Mutating a nanobody against the phosphocarrier protein HPr

The target is PtsH (HPr) from Desulfobacterales, a small histidine-containing phosphocarrier protein of the phosphotransferase system. The binder is a 123-residue nanobody, numbered sequentially along its chain.

Target sequence: MNQERNESMQEVTLIIKNELGLHARCAAMVAKTASKAKGAVFLSASGNTADATDILDMLMLAPHAAQGMEISIAVQEASDAEILEELAALVEDGFGEY

Starting nanobody: DVQLVESGGGLVQPGGSLRLSCAASGRTFSIYAMGWFRQAPGKEREFIGAIKLGRGNTYYALSEKGRFTISRDNSKNTLYLQMNSLRPEDTAVYYCAANQRPESLFRGGADYWGQGTLVTVSS

Structure prediction before any mutation:
Amino acid sequence: MNQERNESMQEVTLIIKNELGLHARCAAMVAKTASKAKGAVFLSASGNTADATDILDMLMLAPHAAQGMEISIAVQEASDAEILEELAALVEDGFGEY
Amino acid sequence: DVQLVESGGGLVQPGGSLRLSCAASGRTFSIYAMGWFRQAPGKEREFIGAIKLGRGNTYYALSEKGRFTISRDNSKNTLYLQMNSLRPEDTAVYYCAANQRPESLFRGGADYWGQGTLVTVSS
């Protein structure tokens, strides 16, 4: 079975591109976008999961979200698919630091 | 190796309140999320909400906002579900759940399940 067993949840896996990885500025950009979601938004790396609206929680993820590492973004609600796409674009753009 | 025991279920009148408890024991050092689910007769198990251990952030199904509150005690070994303004459609077996990987719980899965406690809302 794949990791998306809940039909209402969407997830994407991407590679961190920017040199500094998921540092404070990047976490703030994520939190701003994730706060527009109707439900919860999560970031995951190397089996660790952070609340994408909680900057401090995301910074604890930073050692696992360095340049070249995988990060996954998941939304609790299918109605937040546009938020998921917006967050994916931030990561794909290297948070404007690539 | 992790045991979850729910308590506090029973018969309550419509409009009433009930507080469920879930005691966790065993090898709890690797549990990172706990949550509540329920299953009404003839229906699929339904996610109510969860708490992510550590910083204590809570998450609820969109349909449950406003009536139910998840909390834990300072020792982090007991999870609570405060249910207010209960309605007959809240009648269900309520399950405590825990997961070593928090993301699985939000997808409706869990590594550990309690045996459930019955809540009946009826006149």
């Amino acid at each position: 079975m794949n990791q998306e067993r809940n039909e209402s949840m969407q997830e994407v896996t991407l590679i961190i591109k920017n040199e500094l990885g998921l540092h404070a500025r990047c976490a703030a950009m994520v939190a701003k976008t994730a706060s527009k979601a109707k439900g919860a938004v999560f970031l995951s790396a190397s089996g660790n999961t952070a609340d994408a609206t909680d900057i401090l929680d995301m910074l604890m993820l930073a050692p696992h979200a360095a340049q070249g590492m995988e990060i996954s973004i998941a939304v609790q609600e299918a109605s937040d698919a546009e938020i998921l796409e917006e967050l994916a674009a931030l990561v794909e753009d290297g948070f404007g630091e690539y | 190796d992790v045991q979850l025991v729910e308590s506090g279920g029973g018969l309550v009148q419509p409009g009433g309140s009930l507080r469920l408890s879930c005691a966790a024991s065993g090898r709890t050092f690797s549990i990172y999320a706990m949550g509540w689910f329920r299953q009404a007769p003839g229906k699929e198990r339904e996610f109510i909400g969860a708490i992510k251990l550590g910083r204590g952030n809570t998450y609820y199904a969109l349909s449950e906002k406003g009536r139910f509150t998840i909390s834990r005690d300072n020792s982090k070994n007991t999870l609570y579900l405060q249910m207010n303004s209960l309605r007959p459609e809240d009648t269900a077996v309520y399950y405590c759940a825990a997961n070593q990987r928090p993301e699985s719980l939000f997808r409706g899965g869990a590594d550990y399940w309690g045996q459930g406690t019955l809540v009946t809302v009826s006149s």

The site spans target strands carrying E11, A40, F42, T49, A50 and V75, loop residues such as D54 and Q76, and the helical residues L56 and D57. All structures and outcomes here are computed predictions, and none has been measured.

In the starting design, CDR2 residues K52 and R55 form salt bridges with target D57 and D54, respectively. Binder Y59 and F106 rest against target F42, and binder R107 pairs with target E11. Each round mutates the best design so far, called the parent.

Round 1 combines N57K and T58P in CDR2 with G109D in CDR3, and the predicted effect on binding is an improvement. Binder position 57 trades a hydrogen bond to target D54 for one to T53, while positions 58 and 109 make no lasting contact before or after. Binder K52 gains contact with target D51, and F106 with target V75. Binder Y59 lets go of target D51, and R55 stops packing against target D54. No single mutation can be credited, and all three carry forward.

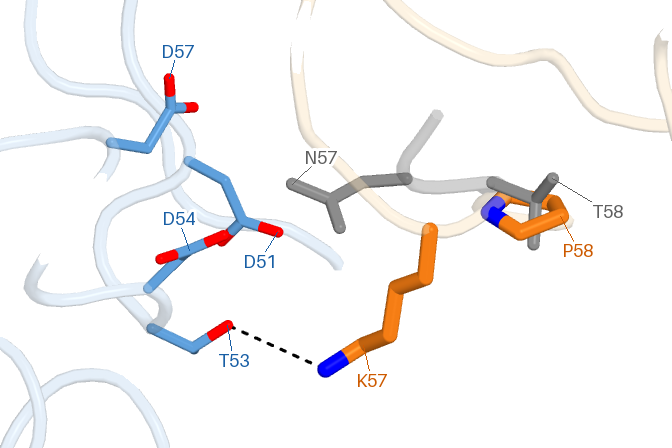
N57K and T58P near target D51, T53, D54 and D57, with old side chains gray, new ones orange and target residues blue. Only one of the repeated predictions is pictured each time, with dashes for its possible hydrogen bonds; the text goes by what most predictions agree on, which may be fewer bonds.

Round 2 makes K52F, E103G and F106I, and according to the prediction this variant binds far worse than the parent. In the parent, K52 pairs with target D57, F106 lies against target F42, V75 and Q76, and E103 touches target A74 near the like-charged E11. The variant cannot be placed reliably. Any relief from removing the glutamate is presumably outweighed by the other losses, and the parent stays.

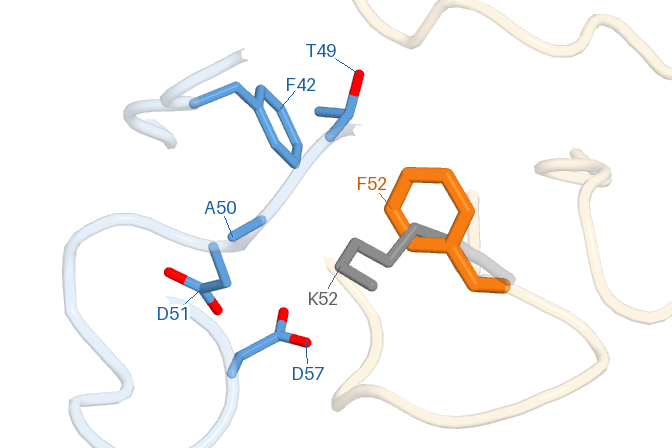
K52F, laid onto the parent's pose, with target F42, T49, A50, D51 and D57.

Round 3, Y59N, gives a far worse predicted binder than the parent. The CDR2 tyrosine covers target A40 and F42, and with asparagine no dependable complex emerges. A short polar amide probably cannot replace a ring on this nonpolar patch.

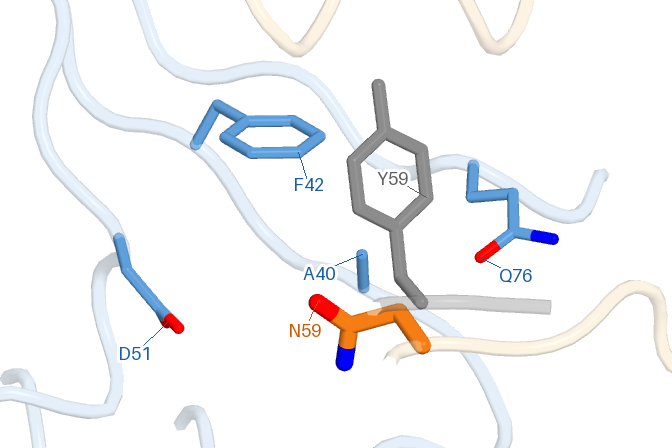
Y59N with target A40, F42, D51 and Q76.

Round 4 is N99D. Should the binder carry it, its affinity is expected to rise. Neither side chain at this CDR3 position holds a contact with the target, so the contacts do not explain the gain. N99D joins the parent.

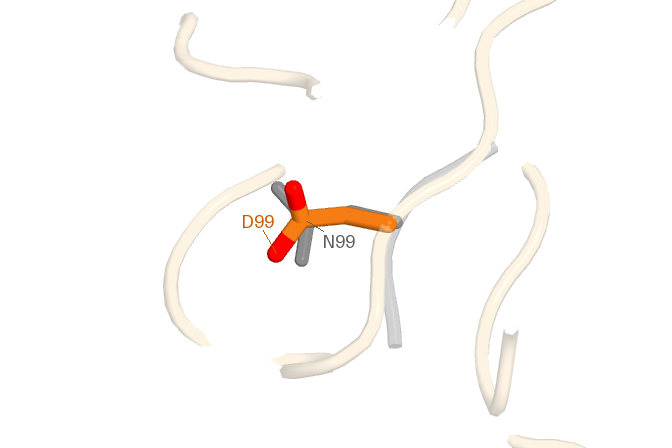
N99D, with no target residue close enough to draw.

Round 5 sets F106I against the parent, and computed binding is far worse. The CDR3 phenylalanine spans target F42, V75 and Q76, whereas isoleucine reaches only Q76. Binder K52 also loses touch with target F42. The smaller, branched side chain seems unable to fill the space the ring occupies.

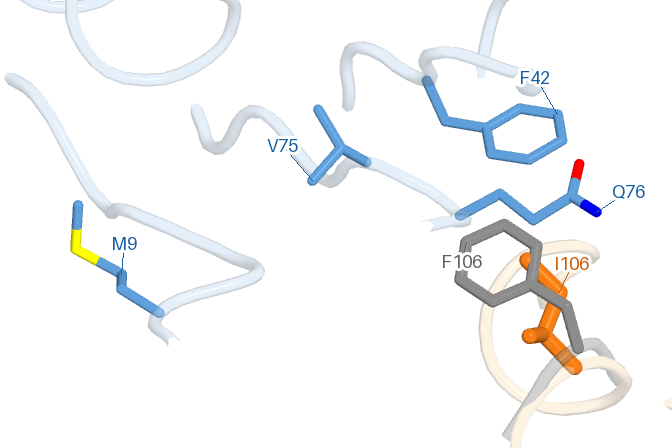
F106I with target M9, F42, V75 and Q76.

Given Y59R in round 6, the binder is predicted to hold the target far more weakly. Tyrosine sits on target A40 and F42, but the arginine variant has no trustworthy placement. Arginine has ample length, which suggests that reach is of little use when it brings a charge to this nonpolar surface.

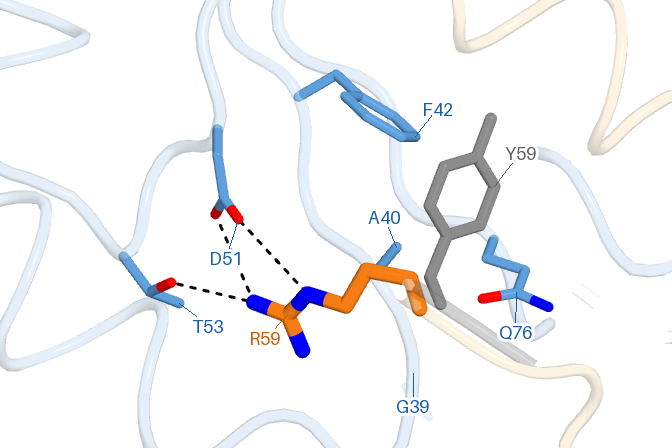
Y59R with target A40, F42, D51, T53 and Q76.

Round 7 tries Y59I, and its modelled effect on binding is a large reduction. Again the binding geometry is uncertain. Isoleucine is nonpolar like target A40 and F42, so hydrophobicity alone appears insufficient. The flat ring of tyrosine, and possibly its hydroxyl, is likely what all three replacements lack.

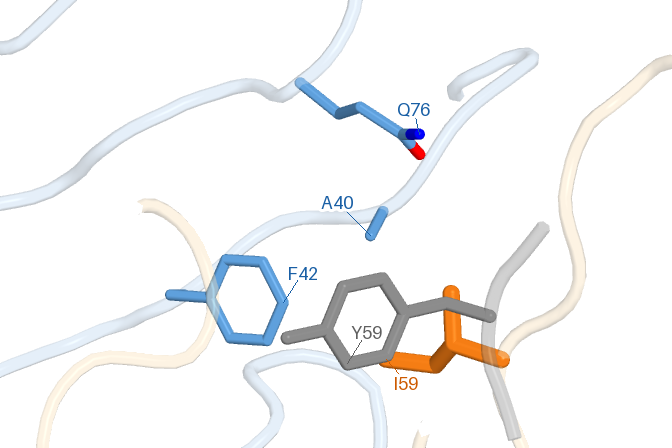
Y59I with target A40, F42 and Q76.

Round 8 pairs F106I with R107K, and by prediction the variant binds far worse than the parent. I106 again keeps only target Q76, and binder K52 slips off target F42. K107 retains the positive charge but not the salt bridge to target E11. F106I alone is already very costly, so the lysine's share is unknown.

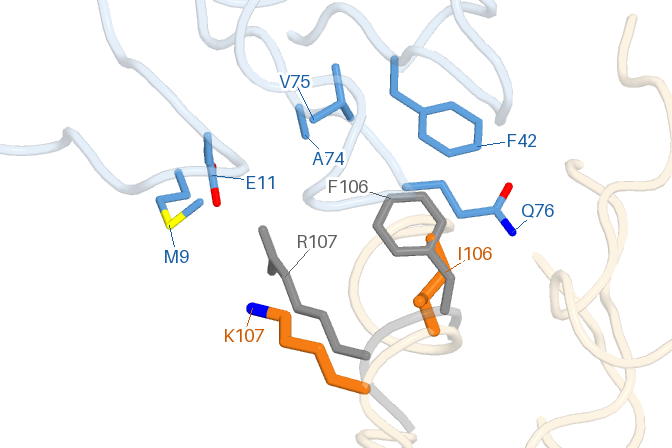
F106I and R107K with target E11, F42, V75 and Q76.

Round 9 brings K52R, P102S and G108T, making a far poorer binder in the model. In the parent, K52 lies along target F42 and A50 while pairing with D57, P102 in CDR3 meets target F42 and T49, and G108 has no stable contact. The variant finds no convincing pose. Keeping a positive charge at binder position 52 is not enough to preserve it in this combination.

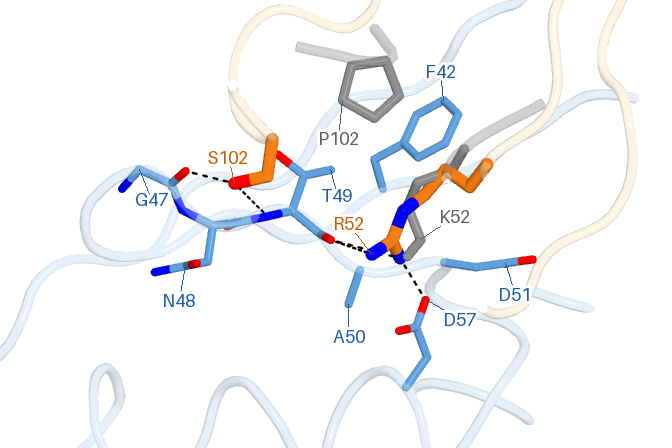
K52R and P102S with target F42, T49, A50 and D57.

Round 10 is K52N alone, and with it affinity is expected to fall sharply. Lysine offers a hydrocarbon stem to target F42 and A50 and a charged tip to D57. Asparagine is short and neutral and probably serves neither role, although its contacts cannot be read from so uncertain a complex.

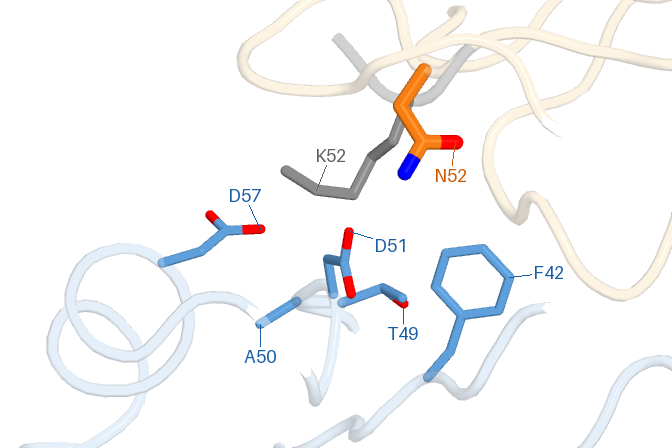
K52N with target F42, T49, A50, D51 and D57.

Round 11 compares F106L with the parent, and predicted binding is far worse. Leucine keeps target F42 and Q76, adds M9 and loses V75. Binder E103 gains a hydrogen bond to target T49, but K52 comes away from target F42 and A50, and framework L62 from target K38. Merely touching F42 seems inadequate. Both leucine and isoleucine miss V75 and disturb the packing of K52, which points to a need for the full ring.

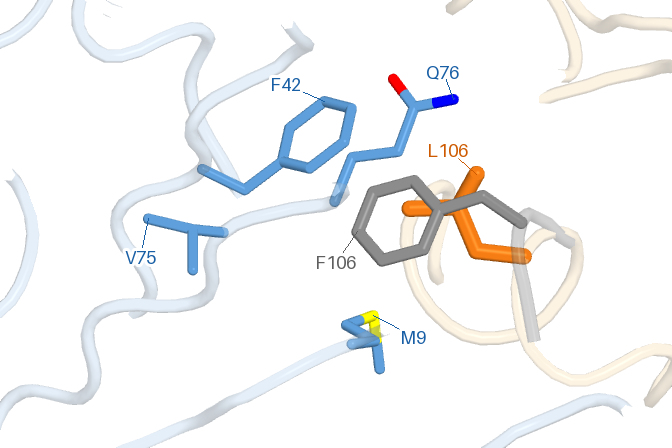
F106L with target M9, F42, V75 and Q76.

Given K52R, P102S and F106I in round 12, the nanobody is expected to bind far worse. All three original side chains touch target F42, and the variant has no reliable position on the target. Disrupting this cluster is a plausible cause, though F106I could account for a large loss by itself.

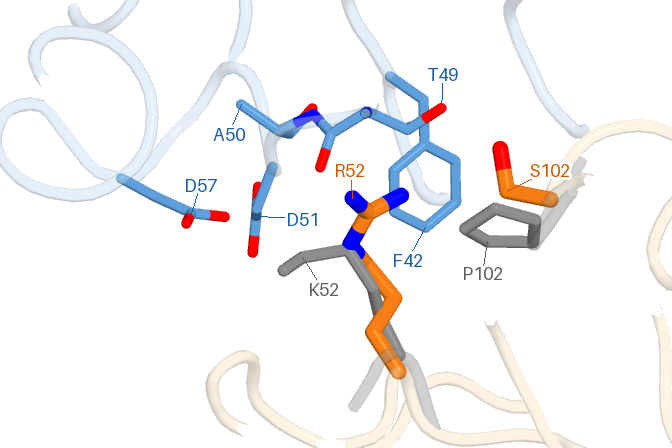
K52R and P102S, laid onto the parent's pose, with target F42, T49, A50 and D57.

Round 13 makes R107V, and the computed effect on binding is a large reduction. The CDR3 arginine forms a salt bridge with target E11, while valine makes no persistent contact. With no other mutation present, this suggests that a long, positive side chain matters at this acidic part of the site.

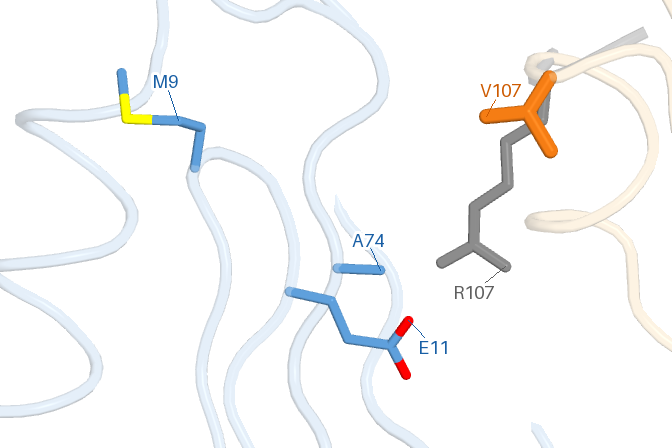
R107V with target M9, E11 and A74.

Round 14 joins K57S to F106L, and the prediction has it binding far worse than the parent. Binder K57 only grazes target D51 and T53, whereas F106 is seated against target F42, V75 and Q76. The new contacts are too uncertain to describe. Round 11 makes leucine the likelier culprit, but serine is not tested separately.

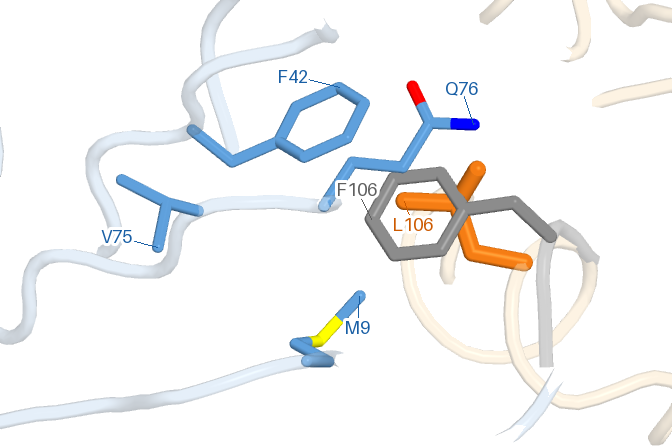
F106L with target M9, F42, V75 and Q76.

Round 15 changes CDR3 with Q100V, P102I and F106I, yielding a far weaker predicted binder. Q100 has no regular partner on the target, but P102 and F106 both lean on target F42. No credible complex forms, even though every new residue is hydrophobic. Side-chain shape, and perhaps the stiffness proline gives the loop, may count for more than greasiness.

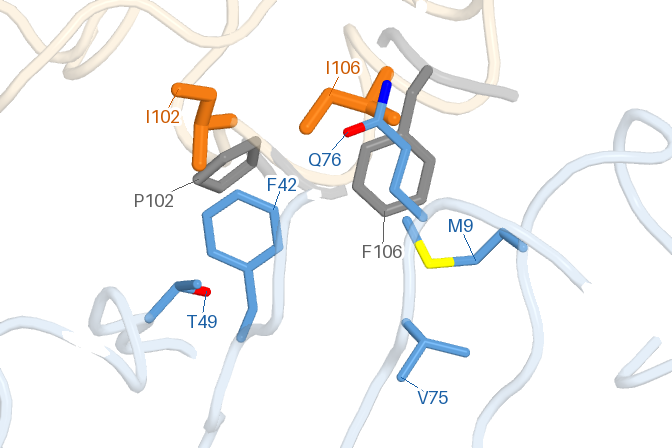
F106I and P102I with target F42, T49, V75 and Q76.

Round 16 is F106R with R107G. Should the binder carry both, its modelled affinity falls steeply. A charged chain replaces the ring that lies on target F42, V75 and Q76, and the side chain that pairs with target E11 disappears. The variant cannot be positioned with confidence, so an arginine one place earlier apparently does not compensate.

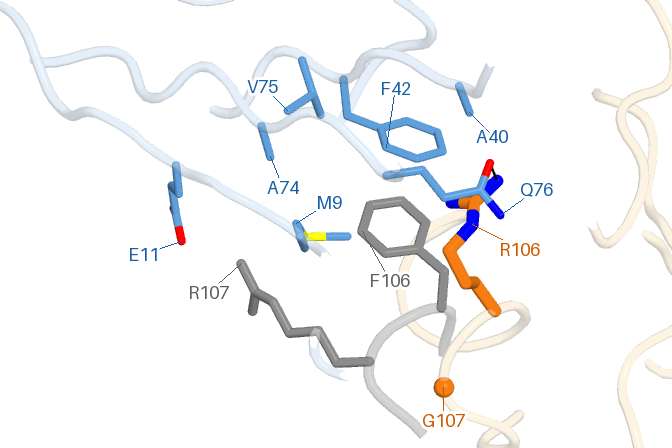
F106R and R107G with target E11, F42, V75 and Q76.

Round 17 sets Y32N and G54D against the parent, and predicted binding is better. Position 32 in CDR1 has no sustained contact either way. The CDR2 glycine has none either, and the new binder D54 sits near target D57, a pairing of like charges that would ordinarily be unfavorable. Elsewhere, binder K52 and R107 gain hydrogen bonds to the target backbone at T49 and V75, respectively. Binder R55 regains packing against target D54, while K52 leaves target F42. These shifts may explain the gain, but neither mutation is isolated. Both are kept.

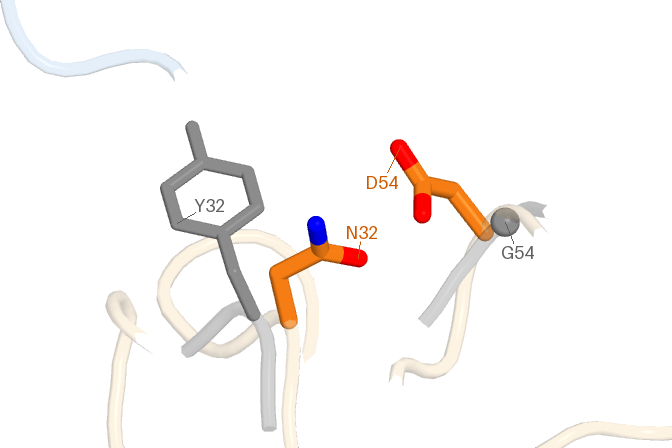
G54D and Y32N, with no target residue close enough to draw.

The best design overall is that of round 17, carrying Y32N, G54D, N57K, T58P, N99D and G109D. It is predicted to bind far better than the start, with a confidently modelled interface.

Final nanobody: DVQLVESGGGLVQPGGSLRLSCAASGRTFSINAMGWFRQAPGKEREFIGAIKLDRGKPYYALSEKGRFTISRDNSKNTLYLQMNSLRPEDTAVYYCAADQRPESLFRGDADYWGQGTLVTVSS

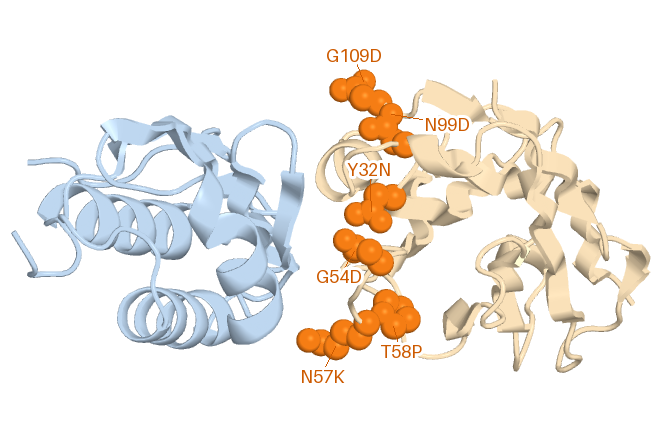
The whole final complex, with the target pale blue, the binder pale orange and side chains that differ from the start as orange spheres.

The predictions favor a binder that surrounds target F42 with rings: tyrosine at 59 over target A40 and F42, and phenylalanine at 106 across target F42, V75 and Q76. Binder P102 and E103 also touch F42 in the final design, with E103 hydrogen bonding to target S44 and T49, though neither is mutated alone. The framework adds a backbone hydrogen bond from Y60 to target Q76, and L62 rests against target K38 and E77.

Around this core, the predictions favor long, positive side chains. Binder K52 pairs with target D57, and R55 with target D54. In the final design R101 supplies the salt bridge to target E11, while R107 hydrogen bonds to the target backbone at Q10 and V75. Single mutations support the importance of K52 and R107, whereas the case for R55 and R101 rests on contacts alone.

The changes to avoid, by these predictions, are aliphatic substitutes for either aromatic ring, asparagine or arginine at 59, and short neutral residues at 52 or 107. The predicted gains all come from mutations at positions with little or no direct contact, made while the aromatic core and its positive flanks stay intact.